A serine at the end of a helix, just before a lysine and a proline in the following loop, marks this site on a Roadblock/LAMTOR2 domain-containing protein from Harpellales. The binder is an antibody Fv, numbered sequentially along each chain. All structures are computed, and every verdict on binding comes from a prediction rather than a measurement.

Target: MIQFEEEIDRLMSKPGVLGIIILSRMGSVIHTTYSDDETEKKAKTVRRLIAVAEEVSKLEDDTNDTQFIRIKTKTYELLVCPSEEYVLVTYQSQEAKNKN

Starting antibody: VH: EVQLQESGPSLVKPSQTLSLTCSVTGDSITSYTWSWIRKFPGNKLEYMGYISSDGDISYHPSLKSRISITRDTSKNQYYLQLNSVTTEDTATYYCARSSYSYWGQGTSVTVSS VL: DIVLTQSPATLSVTPGDSVSLSCRASQSVENILHWYQQKSHESPRLLIKYLHKRSSGIPSRFSGSGSGTDFTLSINSVETEDFGMYFCQQQYDPPYTFGGGTKLEIK

Structure prediction before any mutation:
């Protein structure tokens, strides 16, 4: 079994990180920093987002896949980072405009 | 196994600089955010500041004019420097890996003439 | 700064009682609120992170609840090892801050 608690603690220690969800590649919730109710709502929308992003990524080549999704909203950012076995979902505060 | 250990003087005179070292084993200090926290007589905790994995620093505003947090990645250590101390800085000082994990044993520092 | 106000300051109980400790924030900290226990002569110990998640090795008699600005640590059937200080902490917005603490002591 992969030890997710240490990785979540590491990521949450970065300034500006508000919350994290780890999904399996099949979309099931492996770990979350949110309550069960909040996780259900967030994961549902993220699964739909990933599905649409995969459609976009595979439009011209069905062996292609989505490597990264970033959505900036007025109050937060959503980052979706698929890896080989898992999908990392991060909610973070707005970045500073001059960050490089 | 991750371990943190504070070291430094137990007695400092007013107006001097308090310097503490946190020695970390079992982790790389470039992999996490590391904090200094102190506990005053009367059981009040104060989060003094941190240094992040990327080297970004944040200080409590009340301390900003006289606090410095630095690190030496080759020694796997990070440091607290608090200038111009007064008796109000008498406390037990802790180093900690940010938020959930590991704390040092704490070092008692008295500021007295 | 986000101020965390803990109440009561002292709570005297008999082992076996169930208790609730309150922490109130001056503004929303969402769910980025953590609870620590500190026994005499020991370093703080993380009990609950992100409002409701027990840290590794923490007994199920400890639970966290609340939302936004109003938070509760519950201990069902207090054991003798549970006496000590309890602190809440927010890590939503720097500077990160602690509550003033609640002392849980034997009646």
């Amino acid at each position: 079994m992969i030890q997710f608690e240490e990785e979540i603690d590491r990521l949450m220690s970065k300034p500006g990180v508000l919350g994290i969800i780890i999904l399996s590649r099949m979309g099931s919730v492996i770990h979350t920093t949110y309550s069960d109710d909040e996780t259900e709502k967030k994961a549902k929308t993220v699964r739909r987002l990933i599905a649409v992003a995969e459609e976009v990524s595979k439009l011209e080549d069905d062996t292609n896949d989505t490597q990264f999704i970033r959505i900036k909203t007025k109050t937060y950012e959503l980052l979706v980072c698929p890896s080989e076995e898992y999908v990392l979902v991060t909610y973070q505060s707005q970045e500073a405009k001059n960050k490089n | 196994e991750v371990q943190l250990q504070e070291s430094g003087p137990s007695l400092v005179k007013p107006s001097q600089t308090l310097s503490l070292t946190c020695s970390v084993t079992g982790d790389s200090i470039t992999s996490y955010t590391w904090s200094w926290i102190r506990k005053f007589p009367g059981n009040k905790l104060e989060y003094m500041g941190y240094i992040s994995s990327d080297g970004d620093i944040s200080y409590h505003p009340s301390l900003k004019s006289r606090i410095s947090i630095t690190r030496d990645t080759s020694k796997n250590q990070y440091y607290l420097q608090l200038n111009s101390v007064t008796t109000e800085d008498t406390a037990t000082y802790y180093c900690a890996r940010s938020s959930y994990s590991y704390w040092g044993q704490g070092t008692s520092v008295t500021v007295s003439s | 700064d986000i101020v965390l106000t803990q109440s009561p300051a002292t709570l005297s109980v008999t082992p076996g009682d169930s208790v609730s400790l309150s922490c109130r924030a001056s503004q929303s900290v969402e769910n980025i609120l953590h609870w620590y226990q500190q026994k005499s002569h020991e370093s703080p110990r993380l009990l609950i992170k992100y409002l409701h998640k027990r840290s590794s090795g923490i007994p199920s008699r400890f639970s966290g609840s609340g939302s936004g600005t109003d938070f509760t640590l519950s201990i069902n059937s207090v054991e003798t090892e549970d006496f000590g200080m309890y602190f809440c902490q927010q890590q939503y917005d720097p500077p990160y801050t602690f509550g003033g603490g609640t002392k849980l002591e034997i009646k």

## Round 1

Heavy-chain Arg97 forms a salt bridge with target Glu6, heavy-chain Ser98 grazes target Ser13, and light-chain Lys49 pairs with target Glu5 and Asp9. What follows from changing Arg97 to Glu, Ser98 to Ile and Lys49 to Arg?

The variant is a far poorer predicted binder, with no reliable placement. Glu97 may repel target Glu6, though its effect is not isolated.

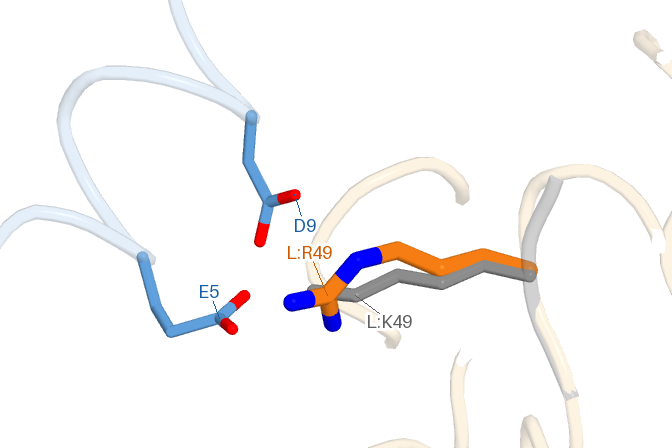
Light-chain Lys49 to Arg, overlaid on the earlier pose near target Glu5 and Asp9, with the old side chain gray, the new orange and the target blue. Each close-up shows one of several predicted models, with close polar atoms joined by dashes; the discussion ignores those that don't recur across predictions.

## Round 2

Heavy-chain Tyr32 hydrogen-bonds to target Glu6 and touches Arg10; light-chain Lys53 bonds to the target's Thr32 backbone, and light-chain Tyr92 meets target Leu18. How do Tyr32 to Glu, Lys53 to Gln and Tyr92 to Val fare?

Together they are predicted to be damaging. The pose is uncertain, but another acid near target Glu6 could contribute.

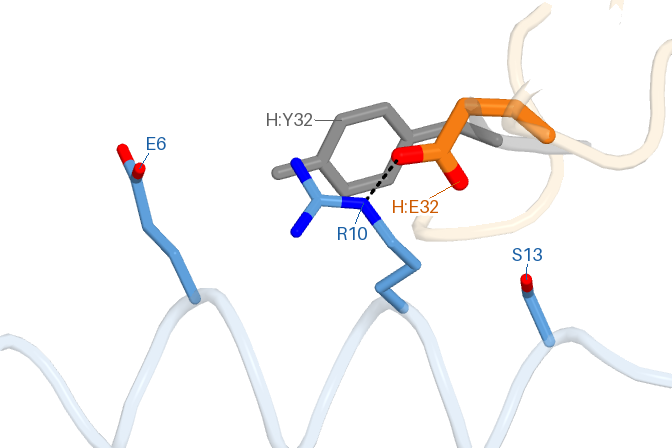
Heavy-chain Tyr32 to Glu, with target Glu6, Arg10 and Ser13.

## Round 3

Heavy-chain Thr33 hydrogen-bonds to both the side chain and backbone of target Ser13. What does Thr33 to Ile do alone?

It gives a poorer predicted binder without a dependable pose. Isoleucine keeps the branching but lacks the hydroxyl, which probably matters against this polar partner.

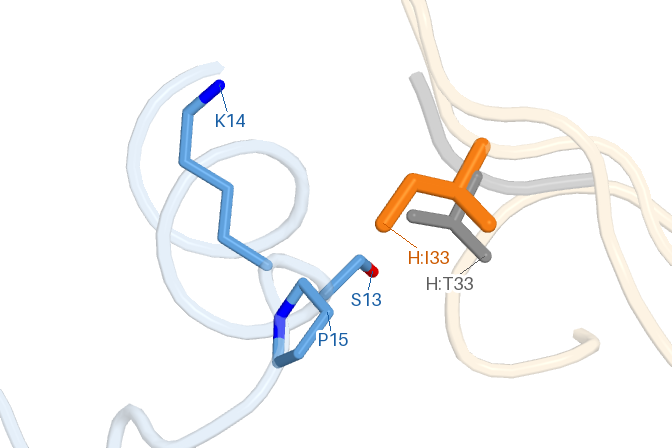
Heavy-chain Thr33 to Ile, with target Ser13, Lys14 and Pro15.

## Round 4

In the heavy chain, Thr33 bonds to target Ser13, Ser98 brushes it, and Ser52 has no steady partner. What happens with Thr33 to Ile, Ser52 to Ala and Ser98 to Thr?

This set is predicted to be damaging, and its placement is unclear. Ile33 alone could account for that.

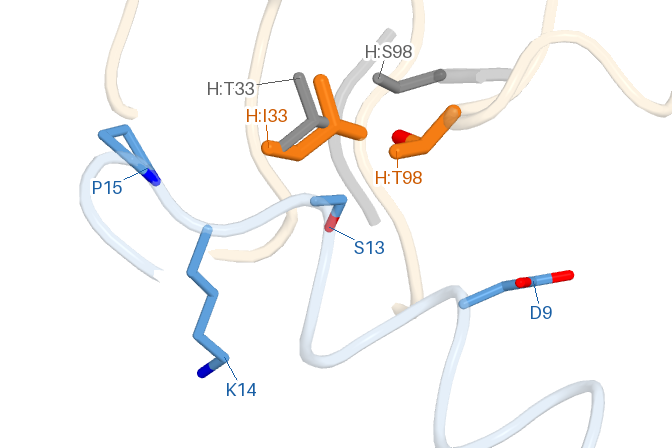
Heavy-chain Thr33 to Ile and Ser98 to Thr, with target Asp9, Ser13, Lys14 and Pro15.

## Round 5

Heavy-chain Ser52 makes no lasting target contact. How does Ser52 to Ile fare?

The result is a poorer predicted binder with no trustworthy pose. Contacts do not explain it, although a branched, greasy side chain may fit badly near target Pro15.

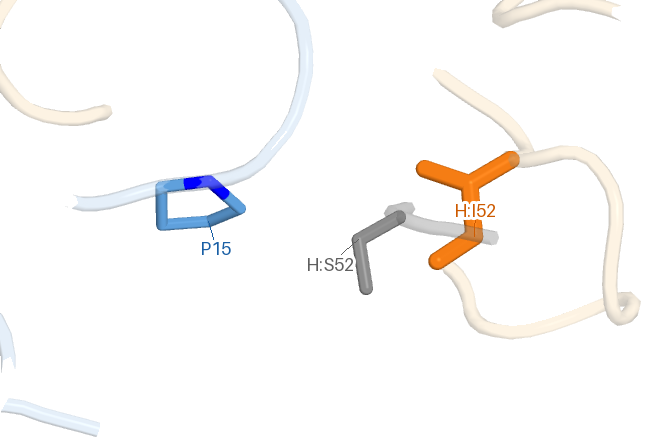
Heavy-chain Ser52 to Ile, with target Pro15.

## Round 6

Heavy-chain Tyr50 rests on target Pro15, heavy-chain Tyr102 bonds to target Glu6, and light-chain Asn31 bonds to the target's Thr33 backbone. What comes of Tyr50 to Trp, Tyr102 to Lys and Asn31 to Arg?

The combination is predicted to be damaging. With three contacts altered and no settled pose, the cause stays open.

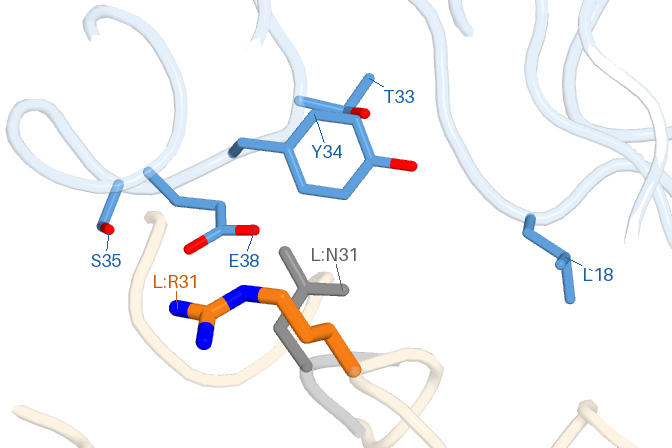
Light-chain Asn31 to Arg, with target Leu18, Thr33, Tyr34, Ser35 and Glu38.

## Round 7

Consider heavy-chain Ile57 to Thr and Tyr100 to Asn, with light-chain Leu51 to Ile and Ser55 to Leu. None of the old residues steadily touches the target, so what changes?

The antibody becomes a poorer predicted binder and cannot be placed reliably. Contacts offer no explanation; loop shape might be involved.

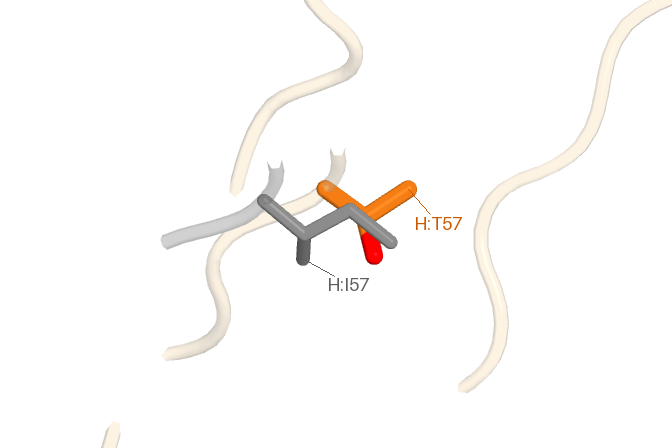
Heavy-chain Ile57 to Thr, with no target residue close enough to draw.

## Round 8

In the light chain, Lys49 pairs with target Glu5 and Asp9, His52 lies against target Tyr34 and Ser35 and bonds to the latter's backbone, and Tyr92 covers target Leu18. What about Lys49 to Arg, His52 to Tyr and Tyr92 to Gly?

These substitutions are predicted to be damaging, leaving the pose unresolved. Removing one ring and enlarging another could each spoil the fit.

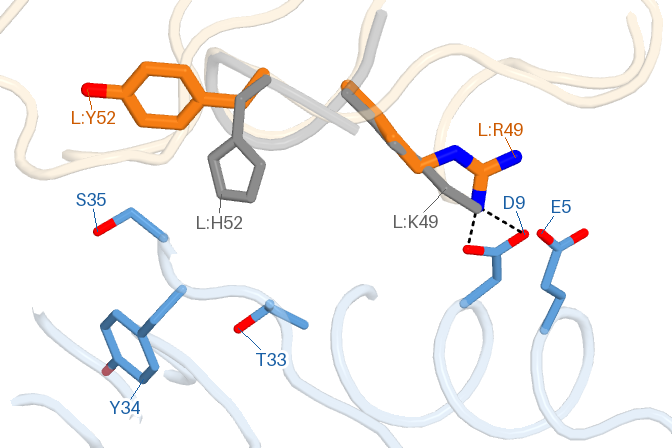
Light-chain His52 to Tyr and Lys49 to Arg, with target Glu5, Asp9, Thr33, Tyr34 and Ser35.

## Round 9

Light-chain Ile32 sits against target Leu18. What is the effect of Ile32 to Gly?

It is predicted to be tolerated, and the starting design remains the running best. Gly32 has no steady contact, and heavy-chain Thr33 loses a bond to target Ser13. However, light-chain Asn31 reaches the target's Leu18 backbone and heavy-chain Ser52 meets target Pro15, perhaps compensating.

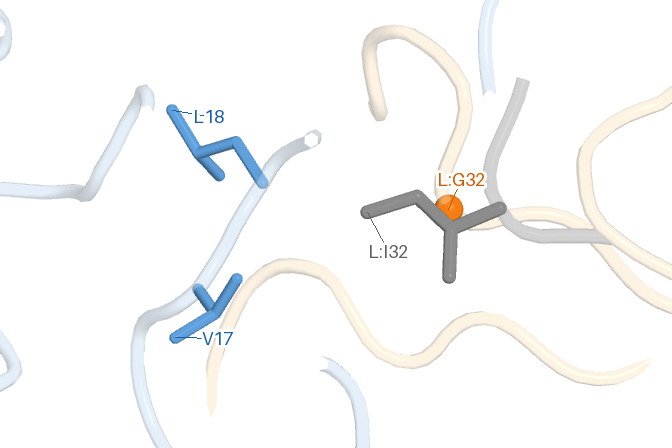
Light-chain Ile32 to Gly, with target Val17 and Leu18.

## Round 10

Heavy-chain Tyr100 has no steady partner, light-chain Asn31 bonds to the target's Thr33 backbone, and light-chain Ile32 touches target Leu18. How do Tyr100 to Leu, Asn31 to Gln and Ile32 to Trp fare?

They yield a poorer predicted binder of uncertain placement. Tryptophan may be too bulky where glycine was accepted, though it is not tested alone.

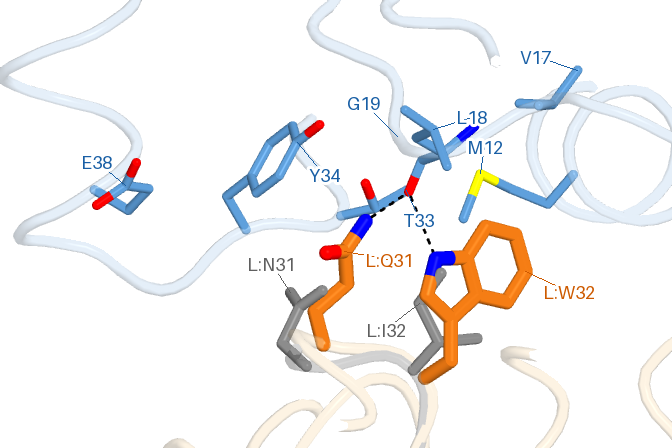
Light-chain Ile32 to Trp and Asn31 to Gln, with target residues including Met12, Leu18 and Tyr34.

## Round 11

Heavy-chain Ser31 and Ser53 skim target Arg10 and Lys14 respectively, while light-chain Asn31 bonds to the target's Thr33 backbone. What follows from heavy-chain Ser31 to Asp and Ser53 to Asp, plus light-chain Asn31 to Gln?

The set is predicted to be advantageous and becomes the running best. Asp53 forms a salt bridge with target Lys14, Gln31 leans on target Tyr34, and Asp31 still only skims target Arg10. The charge pair is a plausible contributor, but credit cannot be divided.

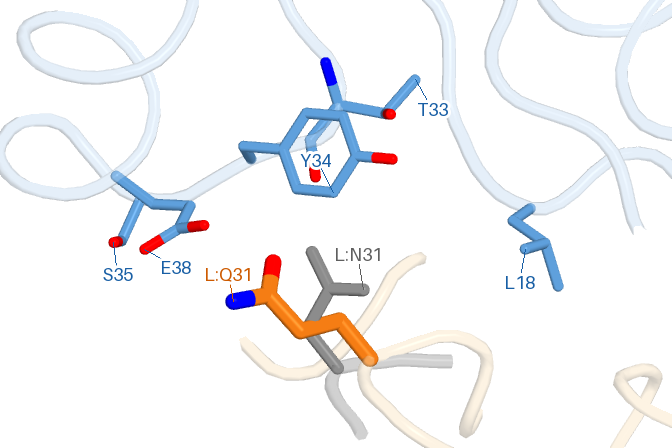
Light-chain Asn31 to Gln, with target Leu18, Thr33, Tyr34, Ser35 and Glu38.

## Round 12

Heavy-chain Ser99 makes only glancing contact with target Asp9. What does Ser99 to Pro do?

It makes a much better predicted binder and is carried forward. Pro99 nestles against target Asp9 and Ser13. Heavy-chain Tyr32 also reaches that serine, and the heavy-chain Thr33 backbone gains a hydrogen bond to it. Proline probably both fills space and stiffens CDR-H3 in a shape that suits the helix.

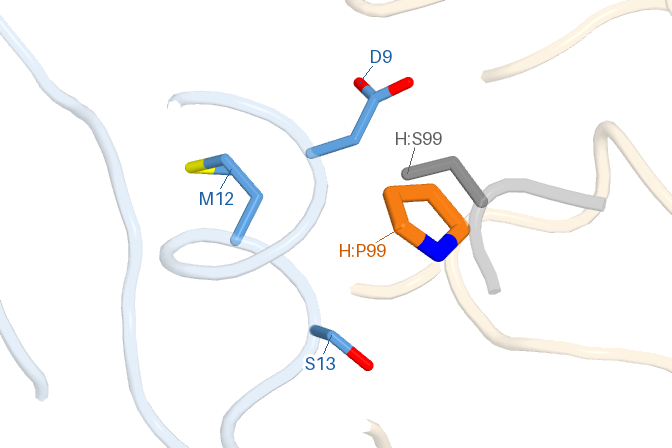
Heavy-chain Ser99 to Pro, with target Asp9, Met12 and Ser13.

## Round 13

In the heavy chain, Tyr32 bonds to target Glu6 and touches Asp9, Arg10 and Ser13; Thr33 bonds to target Ser13, Tyr50 meets target Pro15, and Tyr102 now lacks a partner. What comes of Tyr32 to Leu, Thr33 to Glu, Tyr50 to Arg and Tyr102 to Asp?

They are predicted to be severely damaging, and the pose shifts. Leu32 retains target Asp9 and Arg10, Arg50 leaves target Pro15, and Asp102 stays unengaged. Glu33 touches target Ser13 without bonding, and heavy-chain Ser98 and Pro99 lose their hold on it. That loss likely outweighs new contacts elsewhere.

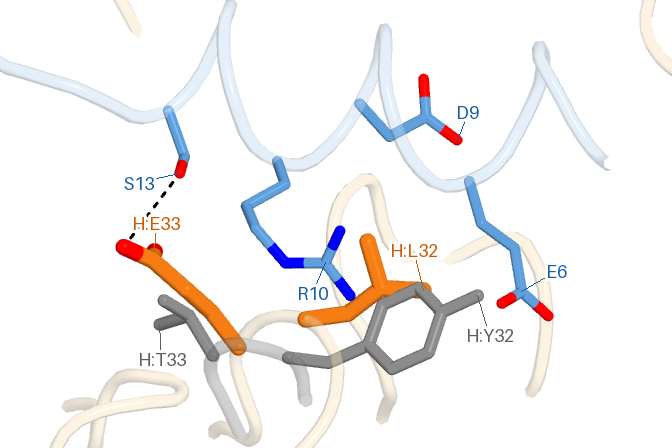
Heavy-chain Tyr32 to Leu and Thr33 to Glu, with the old binder overlaid on the new pose near target Glu6, Asp9, Arg10 and Ser13.

## Round 14

Heavy-chain Ser52 now touches target Pro15 and light-chain Ile32 touches target Leu18; heavy-chain Tyr100 and light-chain Pro94 have no steady partners. How do Ser52 to Asp, Tyr100 to Asn, Ile32 to Leu and Pro94 to Ala fare?

This better predicted binder becomes the running best. Asp52 and Leu32 keep the same partners, while Asn100 and Ala94 gain none. Light-chain Gln31 adds a bond to the target's Ser35 backbone, and light-chain Tyr50 adds one to target Asp9, suggesting improved seating that no single substitution can claim.

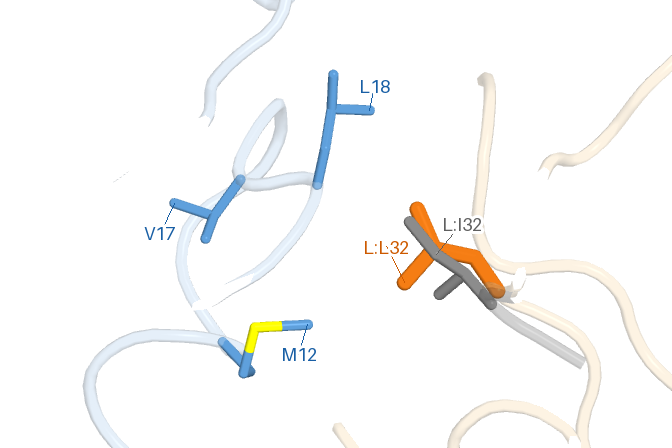
Light-chain Ile32 to Leu, with target Met12, Val17 and Leu18.

## Round 15

In the heavy chain, Asp52 touches target Pro15, Asp53 pairs with target Lys14, Asp56 has no steady contact, and Pro99 meets target Asp9 and Ser13. What if all four become Ser?

The outcome is a far poorer predicted binder. Ser52 keeps its contact and Ser56 makes none, but the salt bridge disappears and Ser99 only brushes target Asp9. Heavy-chain Tyr32 and Ser98 lose contacts with target Ser13. Given round 12, removing the proline probably explains much of the decline.

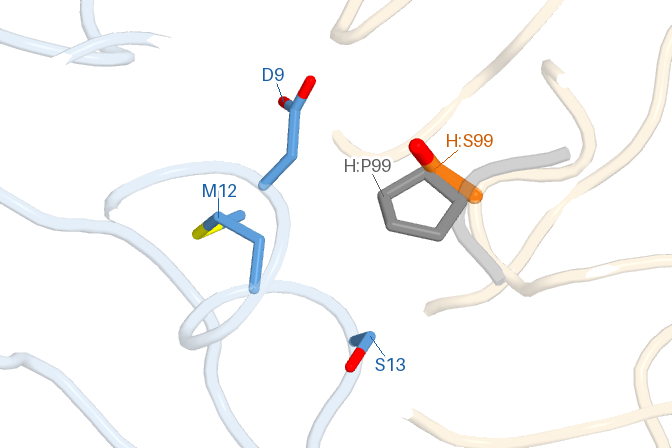
Heavy-chain Pro99 to Ser, with target Asp9, Met12 and Ser13.

## Round 16

Heavy-chain Asp31 grazes target Arg10, heavy-chain Tyr32 touches target Arg10 and Ser13, heavy-chain Tyr50 meets target Pro15, and light-chain Tyr92 meets target Leu18. What about Asp31 to Ser, Tyr32 to Gln, Tyr50 to Arg and Tyr92 to Leu?

The set is predicted to be tolerated but is not kept. Gln32 and Arg50 bond to the target backbone at Glu6 and Ser13 respectively, while Ser31 and Leu92 make faint contacts. Heavy-chain Thr33 trades its backbone-mediated bonds for one to the target's Ser13 side chain, and heavy-chain Asp53 gains a salt bridge with target Arg10. New polar contacts seem to offset lost packing.

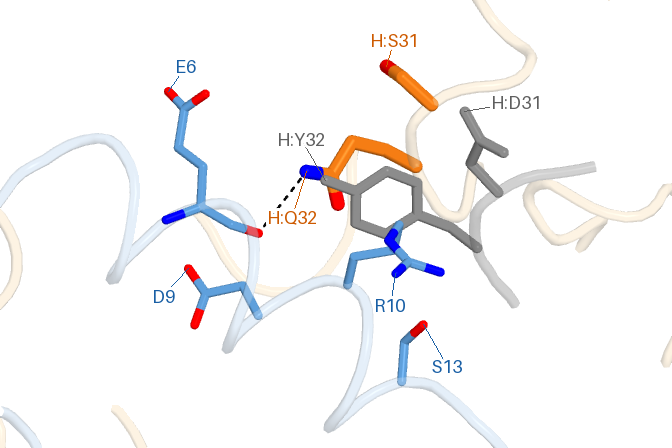
Heavy-chain Tyr32 to Gln and Asp31 to Ser, with target Glu6, Asp9, Arg10 and Ser13.

## Round 17

Heavy-chain Tyr32 touches target Arg10 and Ser13, while heavy-chain Asp56 and Tyr59 lack steady partners. Light-chain His52 bonds to the target's Thr33 backbone and lies against Tyr34 and Ser35. What follows from Tyr32 to Glu, Asp56 to Gln, Tyr59 to Gln and His52 to Trp?

The changes are predicted to be strongly damaging. Trp52 keeps the histidine's contacts and both glutamines remain unengaged, but Glu32 touches only target Arg10, and heavy-chain Thr33 loses its bonds to target Ser13. The acid is a likely suspect, as in round 2, though never isolated.

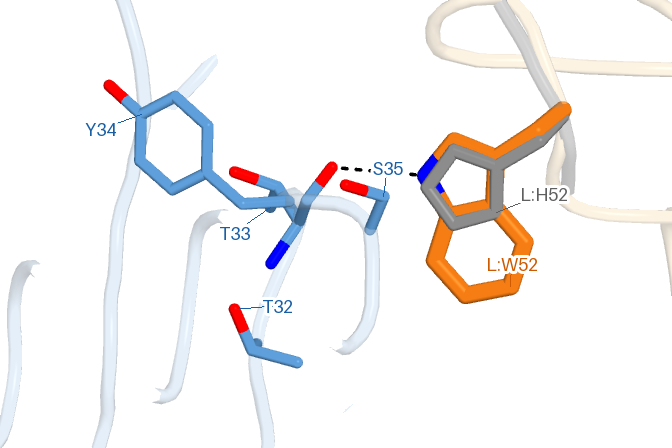
Light-chain His52 to Trp, with target Thr32, Thr33, Tyr34 and Ser35.

## What the target wants

The best design comes from round 14 and is a far better predicted binder than the start, with a confidently modelled interface. It carries heavy-chain Asp31, Asp52, Asp53, Pro99 and Asn100, and light-chain Gln31, Leu32 and Ala94.

Final antibody: VH: EVQLQESGPSLVKPSQTLSLTCSVTGDSITDYTWSWIRKFPGNKLEYMGYIDDDGDISYHPSLKSRISITRDTSKNQYYLQLNSVTTEDTATYYCARSPNSYWGQGTSVTVSS VL: DIVLTQSPATLSVTPGDSVSLSCRASQSVEQLLHWYQQKSHESPRLLIKYLHKRSSGIPSRFSGSGSGTDFTLSINSVETEDFGMYFCQQQYDAPYTFGGGTKLEIK

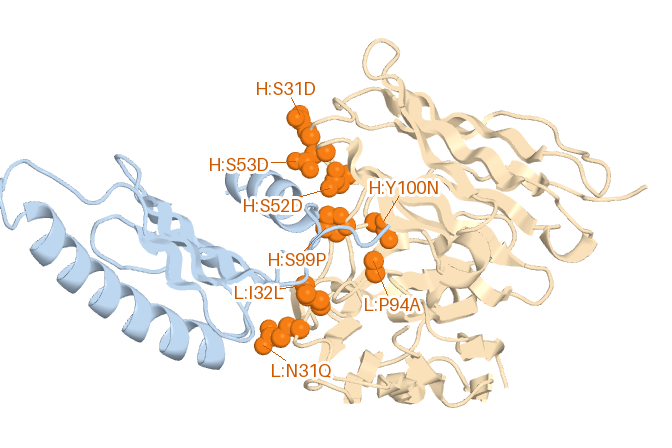
The final complex, with the target pale blue, the binder pale orange and side chains that differ from the start as orange spheres.

The predictions favor a close, hydrogen-bonded fit around target Ser13, supplied by heavy-chain Thr33, the Ser98 backbone and, most clearly, Pro99. They also favor acids at heavy-chain 53 and 54 facing target Lys14. Heavy-chain Tyr32 and Tyr50 provide packing, although polar replacements that make new bonds can be tolerated together.

On the light chain, the preferred design has Lys49 and Tyr50 engaging target Asp9, and hydrogen-bonding Gln31, His52 and Lys53 along the target backbone from Thr32 to Ser35. Light-chain Leu32 and Tyr92 cover target Leu18, a contact that appears more forgiving.

The predictions argue against isoleucine at heavy-chain 33 or 52 and against giving up Pro99. With less certainty, because these changes came in groups, they disfavor glutamate at heavy-chain 32, 33 or 97 and tryptophan at light-chain 32.